# Antibody Fv variants against a Streptomyces cellulose-binding domain-containing protein

Target: MVGLASPAEAATSATATYAKVSDWGTGFEGKWTVKNTGTTSLASWTVEWDFPSGTSVTSAWDADVTSSGTHWTAKNKSWNGTLAPGASVSFGFNGAGPGAPSGCKLNGGSCDGGSVPGDNPPSAPAVPYTHPPLP

Starting design, with VH and VL each numbered sequentially: VH: QVQLQESGPGLVKPSETLSLTCTVSGGSMDPDSDRFTWIRQSPGKGLEWIGHIPQLTVKFYNPSLKSRLTISIDTSKTQFSLKLSSVTAADTAIYYCVRDDRAYRAWIWGQGTMVTVSS VL: DIQMTQSPSSLSASVGDRVTITCQASQDIIDSLNWYQQKPGKAPKLLIYDASRLHTGVPSRFSGSGSGTDFTFTISSLQPEDIATYFCQHTLNIQWAFGGGTKVEIK

In silico complex, binder last:
């Protein structure tokens, strides 16, 4: 009898909550807080949302933020993805443009405290990105 | 490691302009992700926010100081500056520059510089 | 603009005592509040950010709690090196403000 592999990341209850922390007209600071409201650990997190056209993230911290059109994705860093029951983590960003997030998803599930996968959803294949060499 | 150092005259006469420079050493300055702030502290008034640059071309001033105040940033010299015109004894304080690097949760204060306004 | 009311203005306690300091904001600031320690002749040092999050390298005897308008800073077991003045600061919006400070002394 071979022991079972580690279980897949079990679902848990979790929330992702947005707040605009500051607004200076030409830019703003937004903040997402992910909280594990369930009884099993969250192994990793991905938050997704839509901004209206003309609103964007211009810099971010404590998450890897990417976009495709008006759809935005934030994934945990290597050091902040695991959340024990009751724990929370935040990431933030500077943004530009009017509007607020909509269509929030947390690990592909709802952001309002329902069941979510305990791990990030599979990523789409990465599009190669290279910077020009610095002088 | 990143350090901030304020410099400028310690004594300024009433009605003149107080001019201070904050020099950032031990790292680079990125005005698009770093936020720079002037704060002062006096025995009677405690800590008072003077103004900050949350973004390269955007400046916000304490309304009580706005008419006399200019702050600026020079990324090529790694410097953040303060000018306060028409000073009075009420402007006597220790002046601090502060770097708020949200990406690394680094709230770094300079050591402060005492400025006395006296004839 | 948002005003911060900090209390008490001073306190004396014995080594090992639990110390509690409060700040009240005049408006809802969510969790956008920092706590600082300032020793004589030194610049303030960040201890707590976002109301409850411990800054790197800060001892675990320091903690913060609260949201909205009412915030609490606690030293669970006062040590001799904790003699200092403590300040709260809100960080919501562009116009920041500090509490009046709390001077902590050892009896």
């Amino acid at each position: 009898m071979v022991g079972l592999a580690s279980p897949a990341e079990a679902a848990t209850s979790a929330t992702a909550t947005y707040a605009k922390v500051s607004d200076w007209g030409t830019g703003f600071e937004g903040k997402w807080t992910v909280k594990n409201t369930g009884t099993t650990s969250l192994a990793s997190w991905t938050v997704e949302w839509d901004f209206p056209s003309g609103t964007s993230v211009t810099s971010a911290w404590d998450a890897d933020v990417t976009s495709s059109g008006t759809h935005w994705t934030a994934k945990n860093k290597s050091w902040n993805g695991t959340l024990a029951p009751g724990a929370s983590v935040s990431f933030g960003f500077n943004g530009a443009g009017p509007g607020a997030p909509s269509g929030c998803k947390l690990n592909g599930g709802s952001c309002d405290g329902g069941s979510v996968p305990g791990d990030n959803p599979p990523s789409a294949p990465a599009v190669p990105y290279t910077h020009p060499p610095l002088p | 490691q990143v350090q901030l150092q304020e410099s400028g005259p310690g004594l300024v006469k009433p009605s003149e302009t107080l001019s201070l420079t904050c020099t950032v050493s031990g790292g680079s300055m990125d005005p698009d992700s770093d936020r720079f702030t002037w704060i002062r502290q006096s025995p009677g008034k405690g800590l008072e926010w003077i103004g900050h640059i949350p973004q390269l071309t955007v400046k916000f001033y304490n309304p009580s100081l706005k008419s006399r105040l200019t702050i600026s940033i020079d990324t090529s010299k790694t410097q953040f500056s303060l000018k306060l015109s028409s000073v009075t004894a009420a402007d006597t304080a220790i002046y601090y520059c502060v770097r708020d690097d949200r990406a690394y949760r680094a709230w770094i204060w300079g050591q402060g510089t005492m400025v006395t306004v006296s004839s | 603009d948002i005003q911060m009311t900090q209390s008490p203005s001073s306190l004396s306690a014995s080594v090992g005592d639990r110390v509690t300091i409060t700040c009240q904001a005049s408006q809802d600031i969510i969790d956008s509040l920092n706590w600082y320690q300032q020793k004589p002749g030194k610049a303030p040092k960040l201890l707590i950010y976002d109301a409850s999050r411990l800054h790197t390298g800060v001892p675990s005897r320091f903690s913060g709690s609260g949201s909205g308008t009412d915030f609490t800073f606690t030293i669970s077991s006062l040590q001799p090196e904790d003699i200092a003045t403590y300040f709260c600061q809100h960080t919501l919006n562009i116009q920041w403000a500090f509490g009046g400070g709390t001077k902590v002394e050892i009896k």

All structures and binding outcomes here were computed, and none came from an experiment.

## VL L92->Y

VL L92, in CDR-L3, rested against target V21. With tyrosine in its place, the prediction was for greatly enhanced binding, and this variant became the template.

Y92 kept the V21 contact. VL D31 gained a hydrogen bond to target S90 and VL S32 one to target K31, while VL I94 left target W24 and VL D50 approached the like-charged target D62. The new hydrogen bonds suggested that the light chain sat more favorably as a whole.

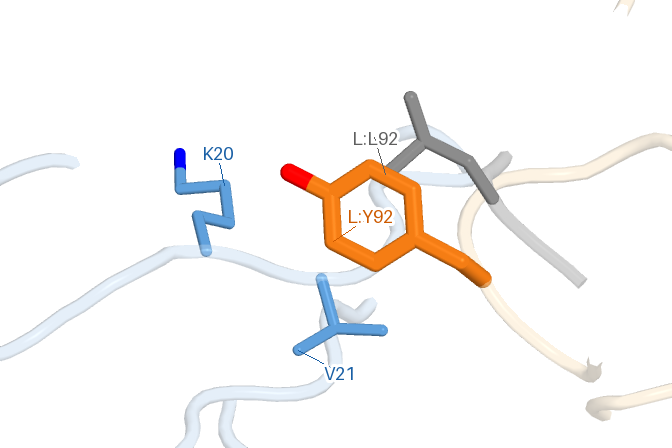
VL L92->Y beside target K20 and V21, with the old side chain gray, the new one orange and target residues blue. These views use one predicted model apiece and draw its polar contacts as dashes; the discussion ignores those that don't recur across predictions.

## VL N93->L

VL N93, in CDR-L3, formed a backbone-to-backbone hydrogen bond with target V21. The leucine variant probably bound far less strongly than the template and was dropped.

L93 preserved that bond and added side-chain contact with V21, so the contacts did not explain the decline. A branched, nonpolar side chain may have been awkward where the backbones met.

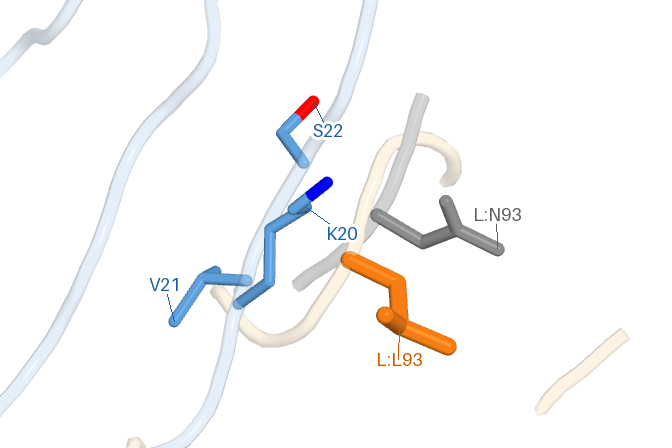
VL N93->L with target K20, V21 and S22.

## VL I94->V

VL I94, in CDR-L3, only grazed target S22 and D23. Predicted affinity with valine showed no real departure from the template, which was retained.

V94 brushed S22 alone. The deleted methyl group had apparently contributed little.

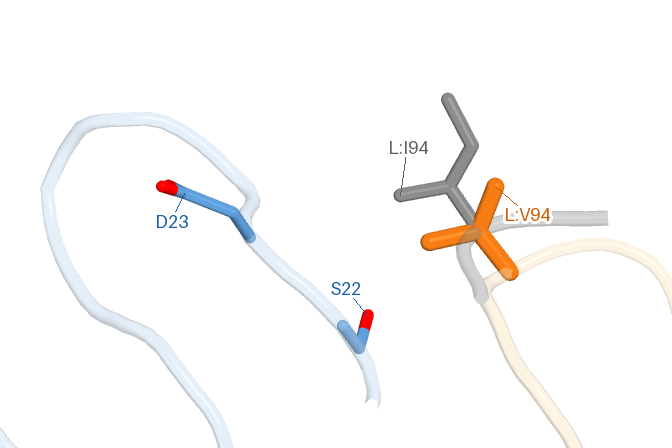
VL I94->V with target S22 and D23.

## VL Y92->E

This edit replaced the ring lying against target V21 with an acidic side chain. In the model, the variant performed much like the template and was not adopted.

E92 still touched V21, but the pose shifted. VL I30 met target K31, and VL N93 gained contact with target W24 and a backbone hydrogen bond to target E29. The salt bridges from VH R35 to target E29 and from VL D50 to target K31 were lost, as was the contact of VH P54 with W24. These changes may have offset one another.

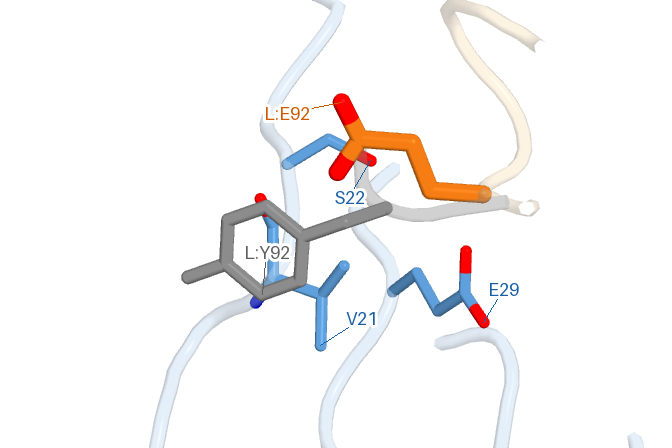
VL Y92->E with target V21, S22 and E29, the old binder superposed on the new pose.

## VH R105->K

VH R105, in CDR-H3, made only glancing contact with target D62 in this template. Predicted affinity after the change to lysine was sharply reduced, and arginine stayed.

K105 kept the positive charge and lay at the fringe of target W61 and D62. Such faint contacts did not account for so large a loss.

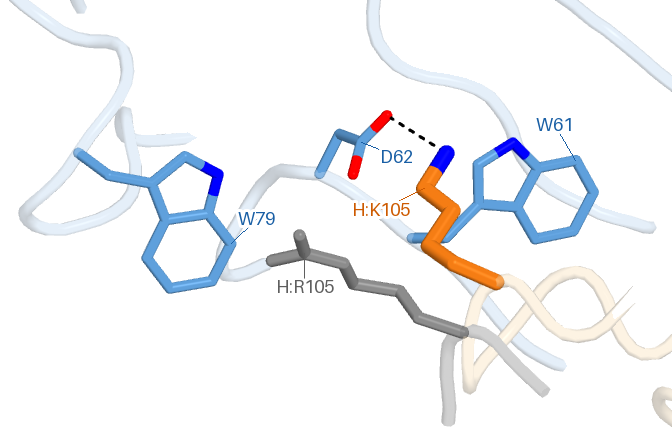
VH R105->K with target W61, D62 and W79.

## VL Y92->F

This edit removed the hydroxyl from VL Y92, whose partner was target V21. Computed affinity stood about level with that of the template, so tyrosine remained.

F92 covered V21 in turn, implying that the hydroxyl was dispensable. Because glutamate had also been tolerated, in a shifted pose, aromaticity alone could not explain the advantage over leucine.

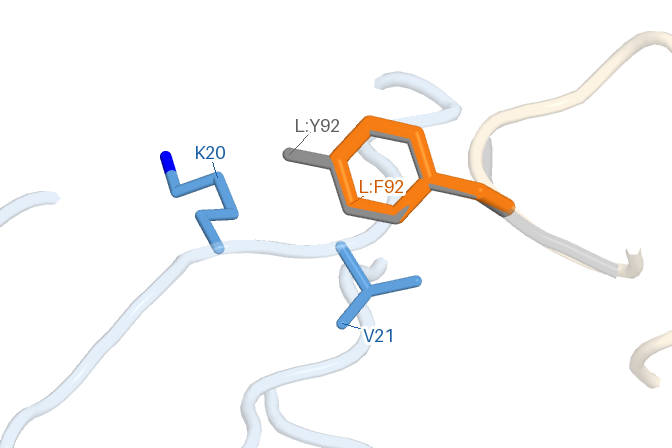
VL Y92->F with target K20 and V21, the old binder superposed on the new pose.

## VH P54->F

VH P54, in CDR-H2, lay against target W24. Phenylalanine was predicted to enhance binding, and the edit entered the template.

F54 also lay against W24. VH R105 gained contact with target D62, VL I30 met target K31, and VL I94 formed a backbone hydrogen bond to target S22. The VL D50 salt bridge to K31 and the VL N93 backbone bond to target V21 disappeared. A larger nonpolar side chain plausibly covered the tryptophan better, although removing proline may also have relaxed the loop.

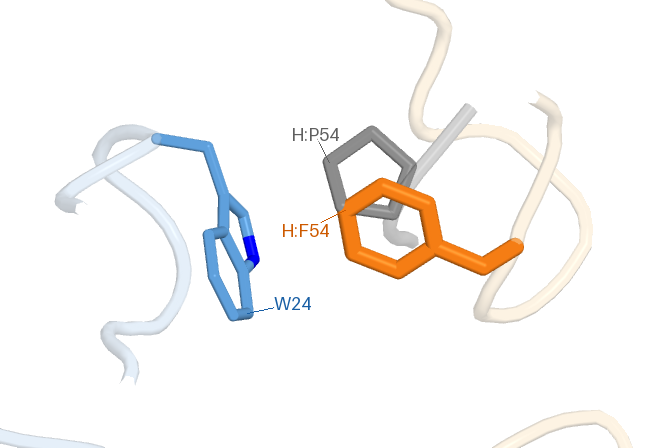
VH P54->F with target W24.

## VH R102->W

VH R102, in CDR-H3, formed a salt bridge with target E29 and leaned on target W61. The tryptophan variant probably bound much less strongly and was discarded.

The pose moved. W102 touched target W24, E29, W61 and N94, and VH A103 reached W61. However, E29 lost its salt bridges to both VH R102 and VH R35, VH D32 lost a backbone hydrogen bond to target N94, and VH R105 left target D62. The bulky, neutral ring likely disrupted a polar network that added surface contact could not replace.

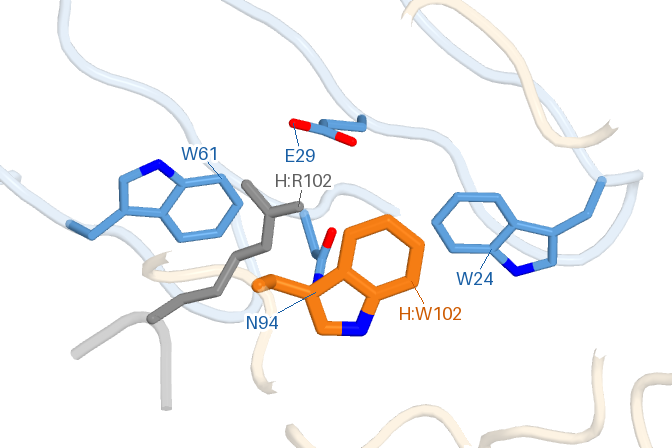
VH R102->W with target W24, E29, W61 and N94.

## VH F54->L

Leucine replaced the VH F54 ring adjoining target W24. Modelled affinity did not depart appreciably from the template, which kept phenylalanine.

L54 maintained the W24 contact. VH D32 gained a backbone hydrogen bond to target S59 and VH Q55 a hydrogen bond to target T26, while VL I94 lost its bond to target S22. Nonpolar bulk appeared to suffice without aromatic stacking.

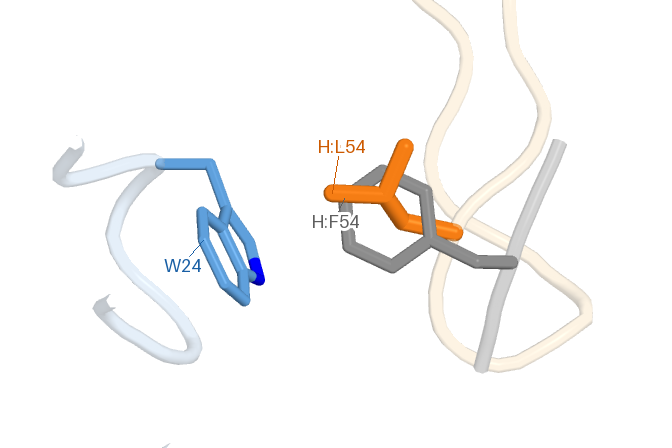
VH F54->L with target W24.

## VL N93->G

In this template, VL N93 only skimmed target V21 and S22. The glycine variant outperformed the template in the prediction and replaced it.

G93 restored the backbone-to-backbone hydrogen bond with V21, and the VL D50 salt bridge to target K31 returned. VH R105 no longer packed against target D62, and VL I94 lost its backbone bond to S22. Taken with the leucine result, this suggested that the position benefited from a small, flexible residue able to approach the target strand.

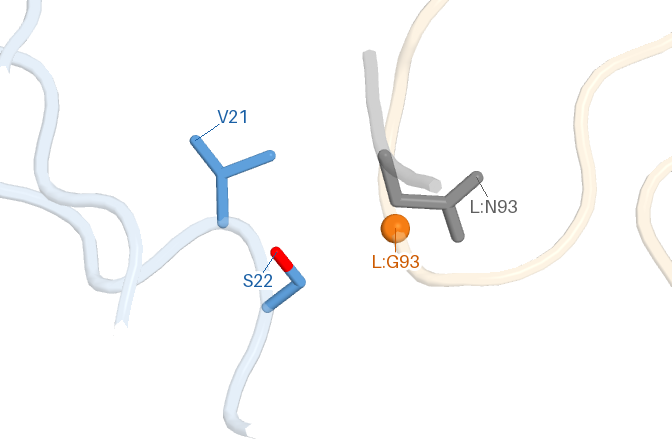
VL N93->G with target V21 and S22.

## VH D30->L

VH D30, in CDR-H1, had no persistent contact with the target. Expected affinity after the change to leucine was essentially unchanged, and the edit was not kept.

L30 likewise found no lasting partner. VH R102 switched its salt bridge from target E29 to D62, VH A103 met target W61, and VL R53 met target W79, while VL D50 lost its bridge to target K31. The position seemed peripheral and the rearrangements roughly equivalent.

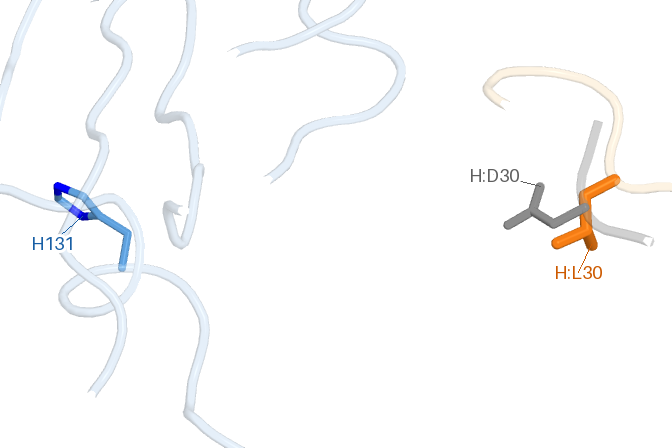
VH D30->L with target H131.

## VH R105->Q

By this stage VH R105 formed a salt bridge with target D62. With glutamine, predicted affinity stood roughly level with that of the template, which was left as it was.

Q105 only grazed target D62 and W79. VH R102 left target E29 to pair with D62, and VL R53 also bridged to D62 and touched W79, while VL D50 lost its bridge to target K31. The other arginines probably compensated. Since lysine had fared badly in an earlier template, charge alone did not explain this position.

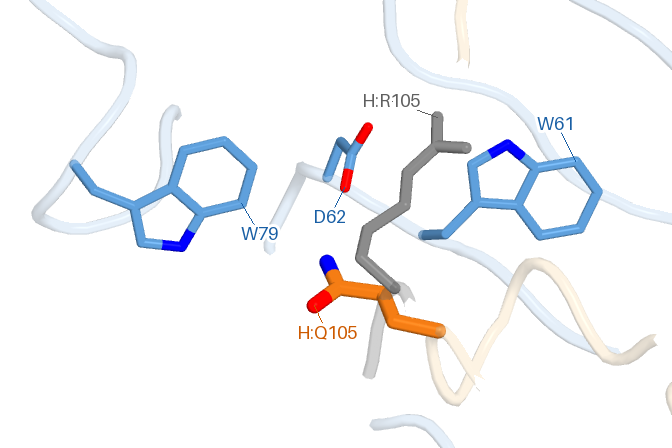
VH R105->Q with target W61, D62 and W79.

## VH P31->Y

VH P31, in CDR-H1, made no sustained contact with the target. Tyrosine was predicted to do little to binding and was not carried forward.

Y31 did not engage the target steadily either. VH R102 and VL R53 gained salt bridges to target D62, and VH A103 met target W61. VH D32 lost hydrogen bonds to target S59 and N94, and VH Q55 lost its bond to target W24. Gains and losses apparently balanced.

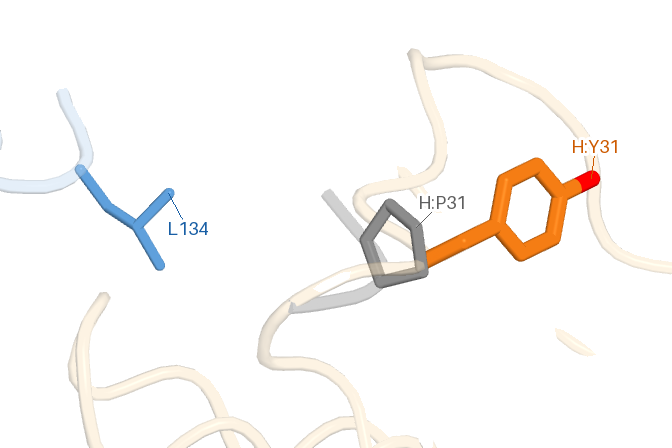
VH P31->Y with target L134.

## VL I94->V beside G93

Valine was tested again at VL I94, which still lay at the edge of target S22 and D23. The variant probably bound about as strongly as the template, and isoleucine was retained.

V94 lightly touched S22, again suggesting that the extra methyl group mattered little.

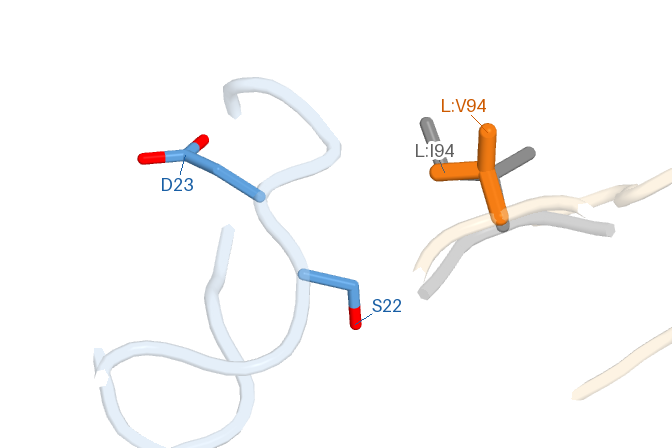
VL I94->V with target S22 and D23.

## The resulting design

The best design combined VL L92->Y, VH P54->F and VL N93->G. It was predicted to bind far better than the starting design, with a confidently modelled interface.

Final sequence: VH: QVQLQESGPGLVKPSETLSLTCTVSGGSMDPDSDRFTWIRQSPGKGLEWIGHIFQLTVKFYNPSLKSRLTISIDTSKTQFSLKLSSVTAADTAIYYCVRDDRAYRAWIWGQGTMVTVSS VL: DIQMTQSPSSLSASVGDRVTITCQASQDIIDSLNWYQQKPGKAPKLLIYDASRLHTGVPSRFSGSGSGTDFTFTISSLQPEDIATYFCQHTYGIQWAFGGGTKVEIK

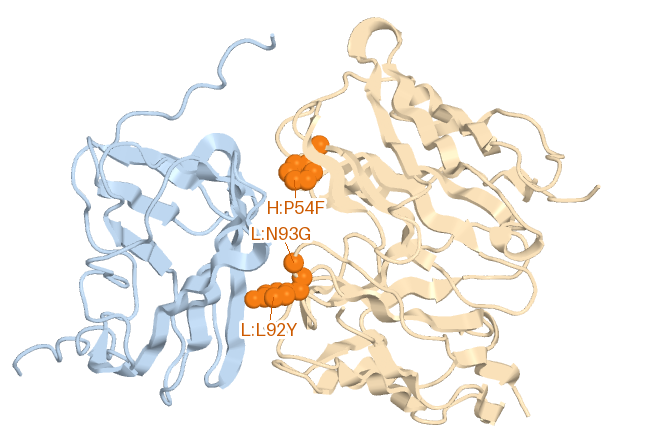
The final complex, with the target pale blue, the binder pale orange and side chains differing from the start as orange spheres.

## What the predictions favored

Target W24 was enclosed by VH F54, Q55, V58 and F60, and the predictions favored a sizeable nonpolar residue at VH 54, either phenylalanine or leucine. Along target V21, they favored glycine at VL 93 for backbone pairing and tyrosine or phenylalanine at VL 92, where glutamate did as well in a different pose.

Complementary charges surrounded these contacts. VH R35 and R102 paired with target E29, VH R105 with target D62, and VL D31 and D50 with target K31, while VH D32 hydrogen-bonded to target S59 and N94. Individual salt bridges could be traded without a predicted cost, and the edits tried at VH 30, VH 31 and VL 94 made little difference.

The substitutions to avoid, on these predictions, were leucine at VL 93, tryptophan in place of VH R102, and lysine at VH 105, even though glutamine was tolerated there.